# Changing a minibinder's interface with a Sphingobium gene cassette protein

The starting design is a 94-residue minibinder that rests an N-terminal loop and two helices against its target, an integron gene cassette protein from Sphingobium. Every structure and outcome here is computed rather than measured, with binding predicted from a model's assessment of the interface.

Target sequence: MIISFIDERFELVDTDNFRELKLAATAPLPPRMLKDQLGRIDGDHVWVGEPWFLAQPCAESHEWVGLFRQMKEYASGMGWVDSSGAIRVHIETSHDESITG

Starting design: NPNANSSKQFGEGFLLFVQLKRRQYLVEKIKAAGGDKKKLEKVLAALRKFKKEIDAAAKKSSEMPELEKKMVPEVRKDYKKFVAEVKAELKKNQ

Predicted complex (target, then binder):
């Protein structure tokens, strides 16, 4: 699943893909925008609280929430969950989003 | 190629676990809708195919990260319990 920046808002897309969890951007985002909408910045990562994920439209699905909690449990086992329960999300800035260019 | 697949964050054991959980949720829906035996038989047939994927992962689990080494045996155990559950549901009322 991917955190995307769309119309000045972060939203969760590709929500049925549990192979990855990242923030994808076509250009560097202002640190204030990441902090104000998502959470604490830590190098090329942002720590995103569970409440942000549970506020997404896909969280209306009991099945999605169950799978998300298992993904968080796996992330915790890898050291990708902090003491507040926030999940570490890699920020991937790609200038090559125009693959055909 | 900078857009090449460079971030497999979640291992094969976890992805097998997700596939198993999705089938468990599907069976919950089938049971809540009245337990259609044809649908349960389709799930059981899909589980026989899925066993091959689990067994293949178990065969190479020694090459996996420590977390994945633990997960593949747990997926295999949960698979056996779930197959038994689906078979028991098929026998309900007979």
């Amino acid at each position: 699943m991917i955190i995307s920046f769309i119309d000045e808002r972060f939203e969760l897309v590709d929500t049925d893909n549990f192979r990855e969890l990242k923030l994808a951007a076509t250009a560097p985002l202002p640190p204030r925008m990441l902090k104000d909408q998502l959470g604490r910045i830590d190098g090329d990562h942002v720590w995103v609280g569970e409440p942000w994920f549970l506020a997404q439209p896909c969280a209306e699905s009991h099945e999605w929430v169950g799978l998300f909690r298992q993904m968080k449990e796996y992330a915790s086992g890898m050291g990708w969950v902090d003491s507040s329960g926030a999940i570490r999300v890699h920020i991937e800035t790609s200038h090559d989003e125009s693959i055909t260019g | 190629n900078p857009n090449a697949n460079s971030s497999k964050q979640f291992g094969e054991g976890f992805l097998l676990f997700v596939q198993l959980k999705r089938r468990q949720y599907l069976v919950e829906k089938i049971k809540a809708a009245g337990g259609d035996k044809k649908k349960l038989e389709k799930v059981l047939a899909a589980l026989r195919k899925f066993k091959k994927e689990i067994d293949a992962a178990a065969k190479k689990s020694s090459e996996m990260p420590e977390l994945e080494k633990k997960m593949v045996p747990e997926v295999r155990k949960d698979y056996k319990k779930f197959v038994a559950e689906v078979k028991a549901e098929l026998k309900k009322n007979q």

In the binder's loop, Phe10 forms a backbone hydrogen bond with target Arg19 and sits among target Glu20, Leu21, Met71, Tyr74 and Trp80. Binder helix 1 runs along the target helix bearing Glu63, Leu67, Gln70 and Tyr74, while binder helix 3 covers target Tyr74, Gly77 and Met78.

Each mutant is made from, and compared with, the working design, meaning the best design so far. Both chains have a Leu67 and a Met71, so target residues are always marked as such, and all others belong to the binder.

## The loop and its neighboring helices

The first mutant is Lys8Gly/Met71Ile. Lys8, in the loop, only grazes target Arg19, and Met71, in helix 3, lies against target Tyr74. The pair is computed to be strongly unfavorable, and the model cannot place the binder with confidence. Glycine may loosen the loop, or the β-branched isoleucine may fit poorly where flexible methionine was; this mutant cannot separate the two.

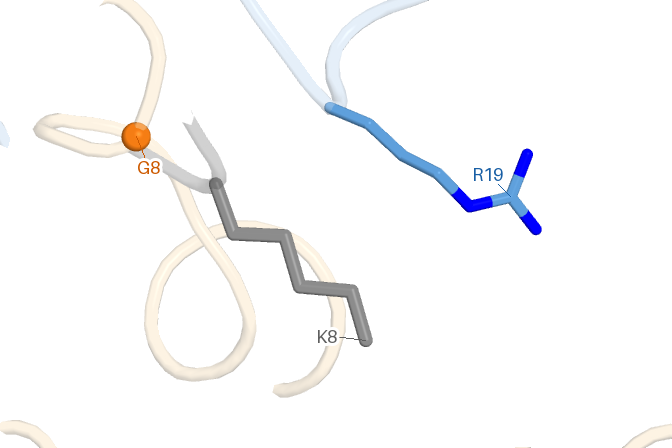
Lys8Gly beside target Arg19, with the old side chain in gray, the new residue in orange and the target in blue. These views use one predicted model apiece and draw its polar contacts as dashes; some don't hold up in repeat predictions, and the text doesn't count them.

Lys21Ile changes a helix 1 residue that leans on target Leu67. It is predicted to diminish binding sharply, leaving no reliable bound arrangement. Isoleucine might seem a natural partner for leucine, but lysine offers a long, flexible carbon chain whose charged end can stay in water, and a shorter, branched group may be unable to imitate that.

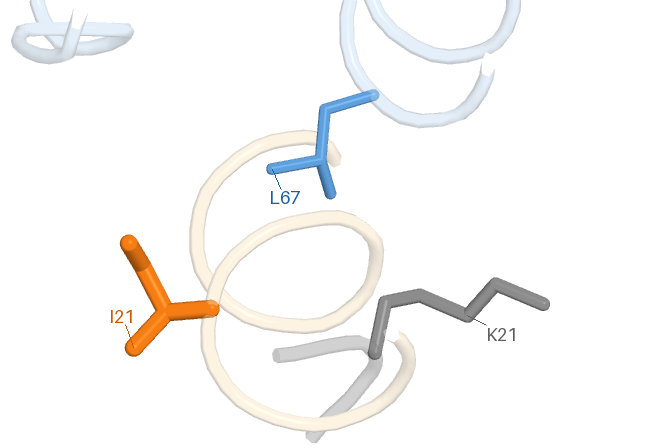
Lys21Ile near target Leu67, with the mutant laid onto the earlier design's pose.

In Gln9His/Lys69Gln, the loop's Gln9 starts out touching target Trp80, while Lys69 in helix 3 has no lasting target contact. The computed effect is highly unfavorable. No trustworthy pose emerges, so there are no contacts to show which change is responsible.

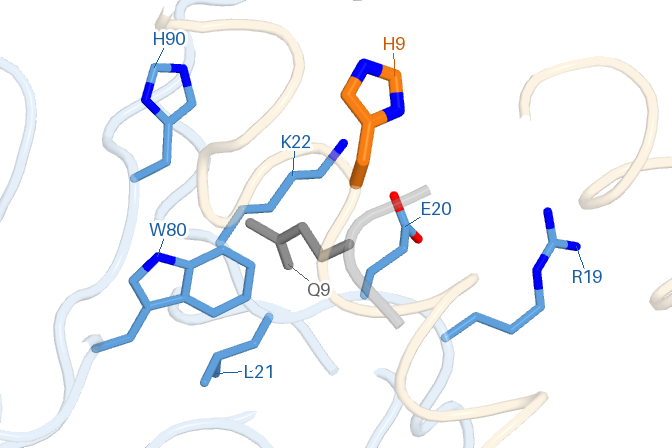
Gln9His with target Arg19, Glu20, Leu21, Lys22, Trp80 and His90.

Gln9His/Ala33Glu makes the same change beside target Trp80, this time with one at Ala33, a helix 1 residue with no steady hold on the target. This combination is predicted to boost binding and becomes the working design. His9 only brushes target Arg19 and Trp80, and Glu33 finds no regular partner. Elsewhere, Asn5 and Ser7 gain hydrogen bonds with target Arg88 and Ser7 settles on target Trp80, while Lys29 loses its salt bridge to target Glu63. A reseated loop may explain the gain, but histidine alone cannot take the credit, given how it fares with Lys69Gln.

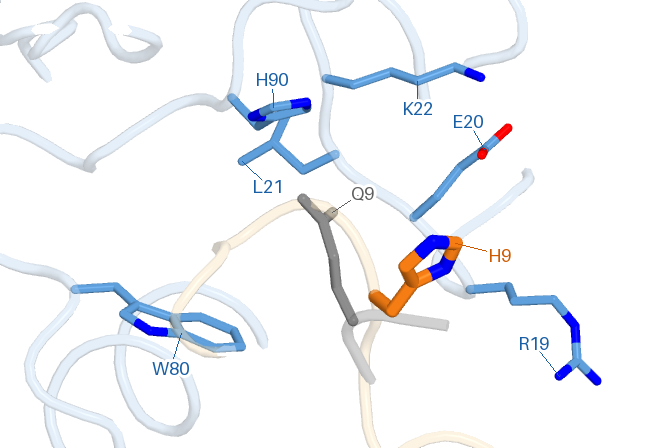
Gln9His shown with the target stretch from Arg19 to Lys22 and target Trp80 and His90.

## The helices around target Tyr74 and Asp16

Phe14Tyr/Tyr25Lys alters two aromatic residues of helix 1. Phe14 lies against target Gln70, Met71 and Tyr74, and Tyr25 against target Glu63 and Leu67. Predicted binding is greatly diminished, and the binder's placement becomes uncertain. The added hydroxyl may be hard to accommodate at position 14, or lysine may cover the target leucine less well than a ring does.

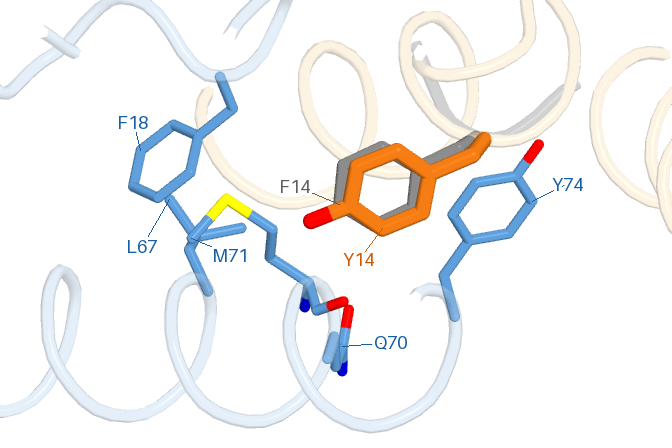
Phe14Tyr among target Phe18, Leu67, Gln70, Met71 and Tyr74.

Arg22Ile/Glu68Phe exchanges two charged residues for hydrophobic ones. Arg22 in helix 1 hydrogen-bonds to the backbone of target Asp16 and touches target Leu67; Glu68 in helix 3 rests on target Tyr74 and hydrogen-bonds to it. The mutant is computed to be very unfavorable, with no dependable pose. Neither new side chain can form a hydrogen bond, which plausibly contributes.

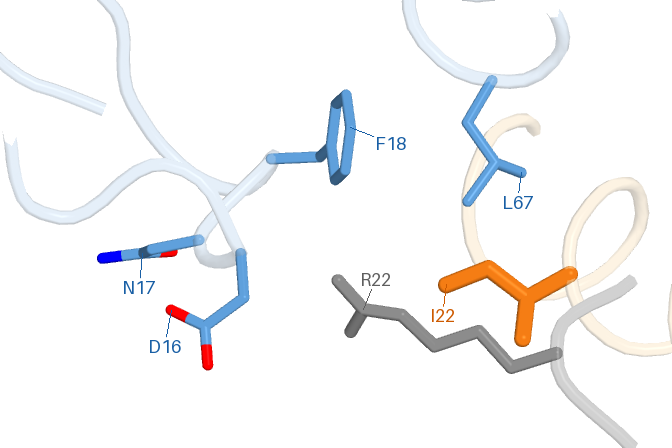
Arg22Ile with target Asp16, Asn17, Phe18 and Leu67.

Glu68Asp shortens that same acidic partner of target Tyr74 by one methylene. The change is computed to be favorable and is carried forward. Asp68 keeps both the hydrogen bond and the packing, so the contacts do not explain the gain. A shorter side chain may simply give up less freedom when it holds the tyrosine.

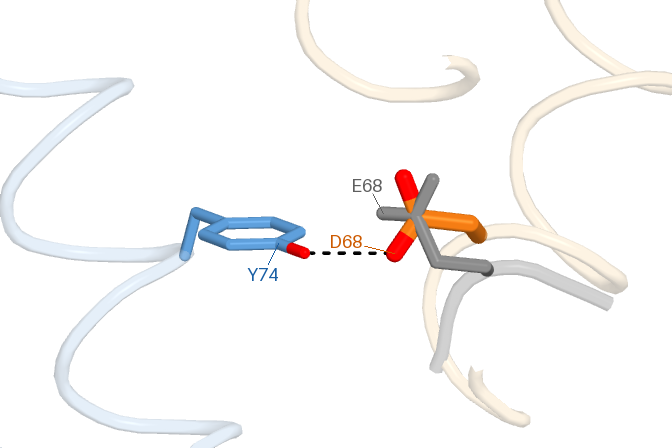
Glu68Asp next to target Tyr74.

Next comes Arg22Met. In the current working design, Arg22 bonds to the backbone of target Asp16, forms a salt bridge with its side chain, and lies against target Asp16, Phe18 and Leu67. Methionine is predicted to diminish binding substantially. It still touches target Phe18 and Leu67 but loses every link to the aspartate, suggesting that arginine's charged, hydrogen-bonding tip supplies something that packing cannot replace.

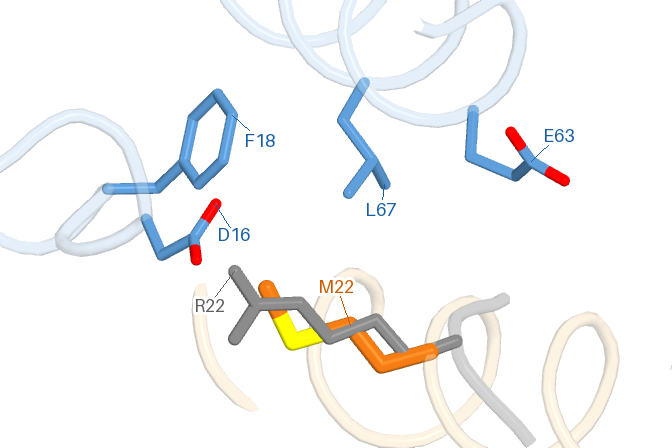
Arg22Met with target Asp16, Phe18, Glu63 and Leu67.

Gly11Phe/Tyr25Arg changes the loop glycine whose backbone hydrogen-bonds to target Tyr74, along with the ring covering target Glu63 and Leu67. The prediction is strongly unfavorable, and the model settles on no convincing complex. There may be no room for phenylalanine where the backbone approaches the target so closely. Losing Tyr25 could also matter, as it could in the earlier lysine mutant.

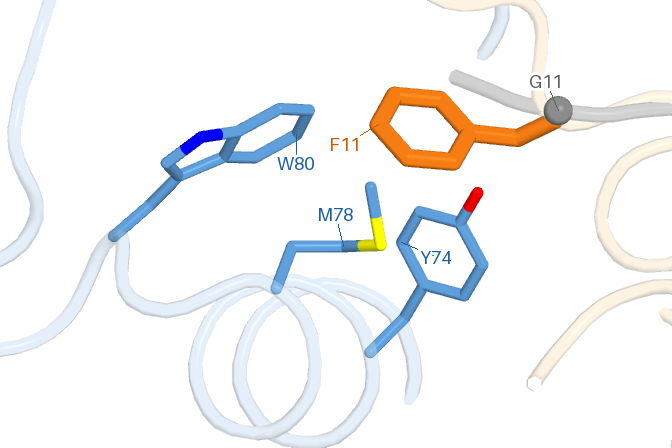
Gly11Phe laid onto the earlier design's pose, with target Tyr74, Met78 and Trp80.

Phe14Asn puts a small polar amide in place of the ring that meets target Gln70, Met71 and Tyr74. Predicted binding is essentially unchanged, and the working design keeps Phe14. Asn14 still touches target Tyr74 and adds a hydrogen bond to the backbone of target Phe18. Phe10, Lys21 and Tyr25 also pick up contacts with target Ala75, Gln70 and His62, respectively. Together these may offset the missing ring.

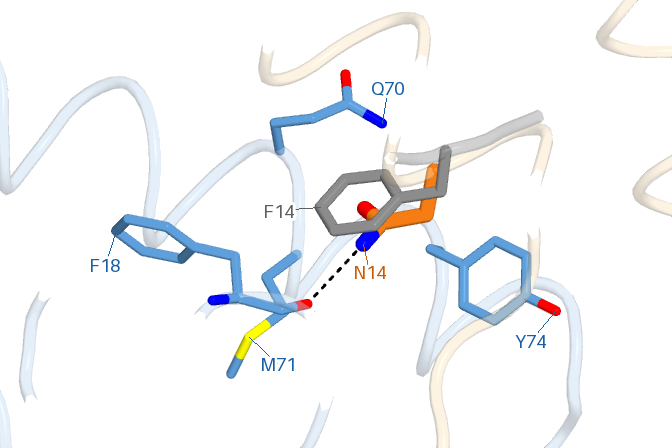
Phe14Asn among target Phe18, Gln70, Met71 and Tyr74.

Met71Val shortens the helix 3 side chain lying on target Tyr74. On its own, this change is computed to be severely unfavorable, and no well-defined pose remains. Valine has less reach than methionine and, like the isoleucine tried earlier, branches close to the backbone, a shape that probably suits this helical site poorly.

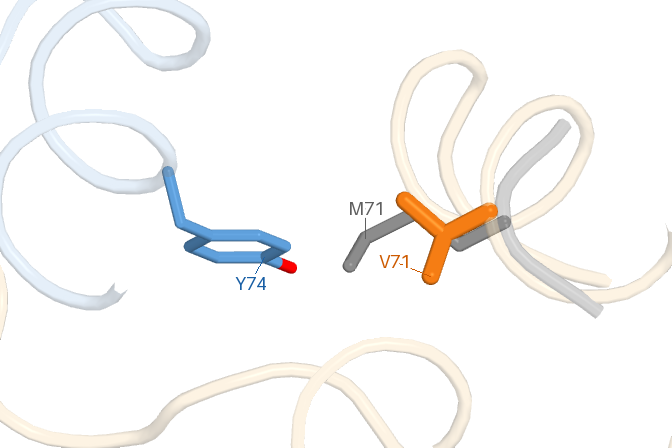
Binder change Met71Val beside target Tyr74.

Asn3Asp/Phe14Leu combines a change at a loop residue with no steady target contact and another replacement of the ring facing target Gln70, Met71 and Tyr74. The pair is predicted to diminish binding by a wide margin. Asp3 remains unengaged, and Leu14 keeps target Met71 and Tyr74 but loses target Gln70. Leucine cannot make asparagine's compensating hydrogen bond, though so modest a contact change hardly explains so large a loss, and the new charge at position 3 may contribute.

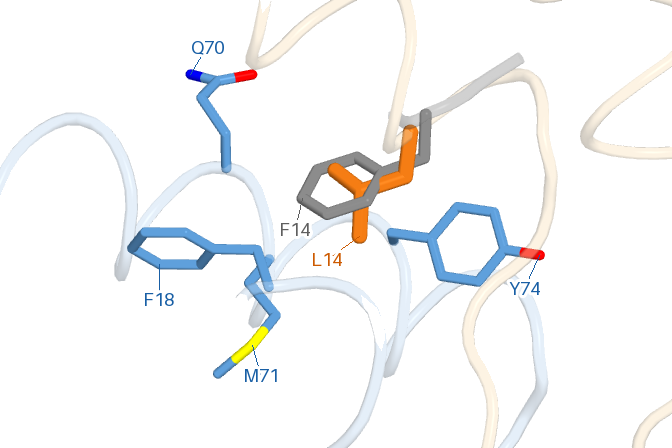
Phe14Leu with target Phe18, Gln70, Met71 and Tyr74.

## The target's strands and the polar edges

Lys8Ile/Asp68Tyr changes the loop and helix 3 together. Lys8 now pairs its backbone with that of target Leu21, touches target Lys22 and forms a salt bridge with target Glu92, while Asp68 hydrogen-bonds to target Tyr74. The result is computed to be highly unfavorable, with the binder's position unresolved. Isoleucine cannot keep the salt bridge, and tyrosine, like phenylalanine before it, may be too bulky at position 68. Either could be responsible.

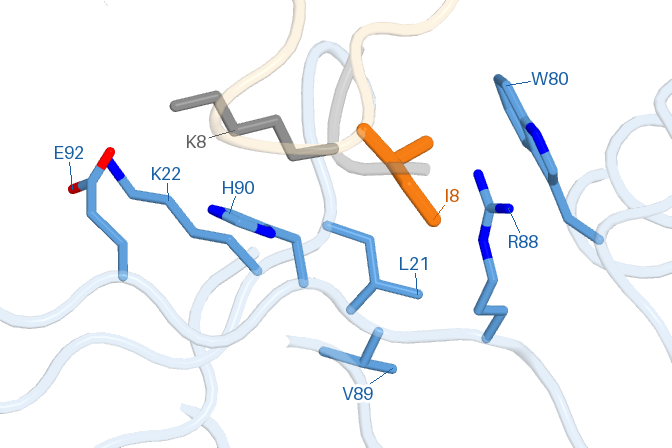
Lys8Ile with target Leu21, Lys22, Trp80, Arg88, His90 and Glu92.

Lys8His/Met71Ile replaces the same lysine and the methionine resting on target Tyr74. Predicted binding is diminished, though less steeply than in the previous mutant. Ile71 still reaches the tyrosine, but His8 has no persistent target contact. Release of this part of the loop is a plausible cause, as is a poorer fit of the branched side chain in helix 3.

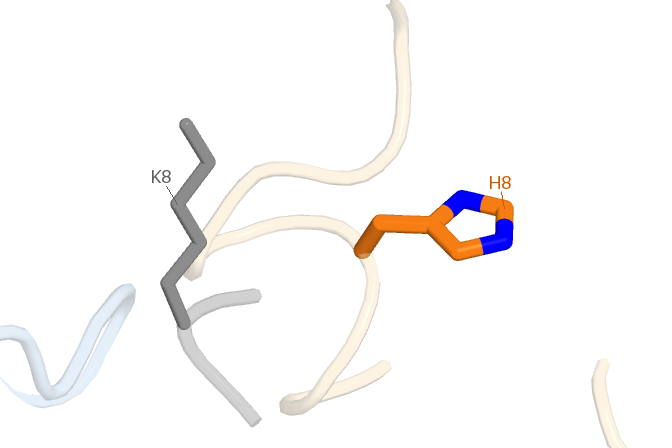
Lys8His with the old binder laid onto the new pose and no target residue near enough to be drawn.

Leu15Gln/Lys29Arg lies wholly in helix 1, where Leu15 leans on target Arg19 and Lys29 currently has no steady partner. These changes are predicted to boost binding, and both enter the working design. Gln15 keeps the contact with target Arg19 and adds a hydrogen bond to the backbone of target Phe18. Arg29 restores the salt bridge to target Glu63. The amide's ability to bond to backbone and arginine's longer reach could both help, although neither is tested alone.

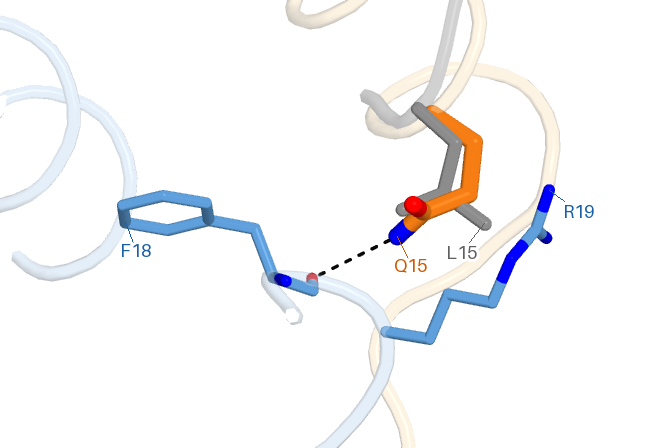
Leu15Gln beside target Phe18 and Arg19.

Ser6Pro/Ser7Glu changes adjacent loop residues: Ser6 skims target Trp80 and Arg88, and Ser7 sits on target Trp80. The computed effect is about neutral, so both serines stay. Pro6 just reaches the tryptophan. Glu7 touches it too, hydrogen-bonds to target His45 and forms a salt bridge with target Arg88, while Asn5 gains a hydrogen bond to target His90. The cost of stripping water from these groups, or of constraining the loop with proline, may cancel the new interactions.

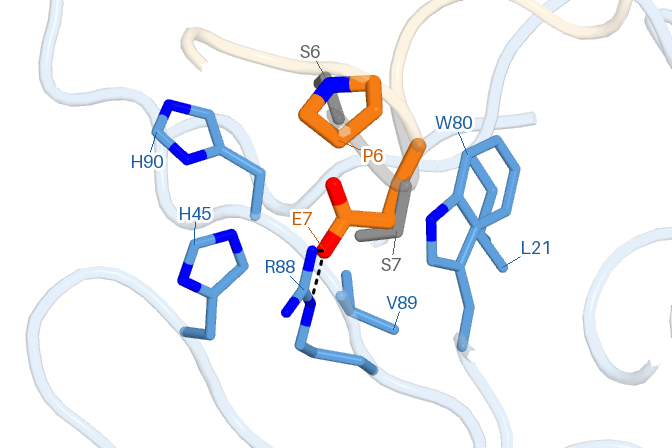
Ser6Pro/Ser7Glu with target Leu21, His45, Trp80, Arg88 and His90.

Lys8Gly, now on its own, removes a side chain that touches target His90 and pairs with target Glu92, at a position whose backbone bonds to target Leu21. Binding is predicted to stay about level, and Lys8 is retained. Gly8 preserves only the backbone hydrogen bond, which suggests that this bond matters more than the salt bridge. It also casts suspicion on Met71Ile in the first mutant, although the loop sits differently in the starting design.

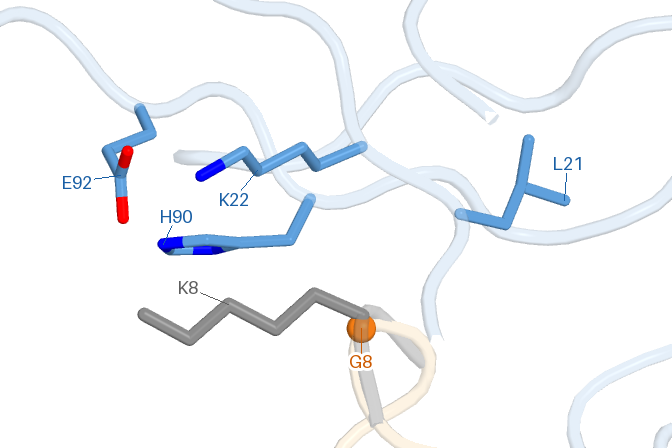
Lys8Gly with target Leu21, Lys22, His90 and Glu92.

## The interface as a whole

The best design overall carries Gln9His/Leu15Gln/Lys29Arg/Ala33Glu/Glu68Asp, and its computed binding is far more favorable than that of the starting design.

Final design: NPNANSSKHFGEGFQLFVQLKRRQYLVERIKAEGGDKKKLEKVLAALRKFKKEIDAAAKKSSEMPELDKKMVPEVRKDYKKFVAEVKAELKKNQ

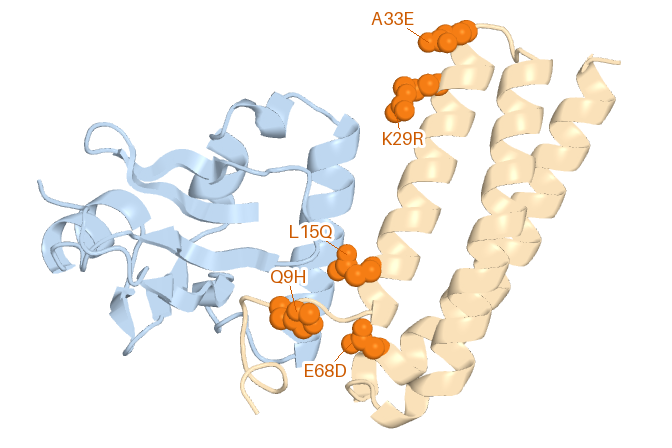
The final complex, with the target in pale blue, the binder in pale orange and the side chains that differ from the start as orange spheres.

The predictions favor a binder that surrounds target Tyr74, using a flexible methionine at position 71 and a short acidic side chain at 68. Phe10, Gly11 and Leu67 help enclose that tyrosine, although Phe10 and Leu67 are never varied and Gly11 is changed only in a pair. Position 14 accepts either phenylalanine's packing or asparagine's hydrogen bond.

Along helix 1, the predictions favor long side chains with polar ends: lysine at 21 against target Leu67, arginine at 22 reaching target Asp16, and, taken together, glutamine at 15 for the backbone of target Phe18 and arginine at 29 for target Glu63. In the loop, backbone pairing with target Leu21 appears to count for more than extra salt bridges.

The clearest changes to avoid are isoleucine at 21, methionine at 22 and valine at 71, each predicted to diminish binding greatly by itself. Aromatic residues at 11 or 68, isoleucine at 71 and basic residues in place of Tyr25 also look unfavorable, with the caution that each appears only alongside another change.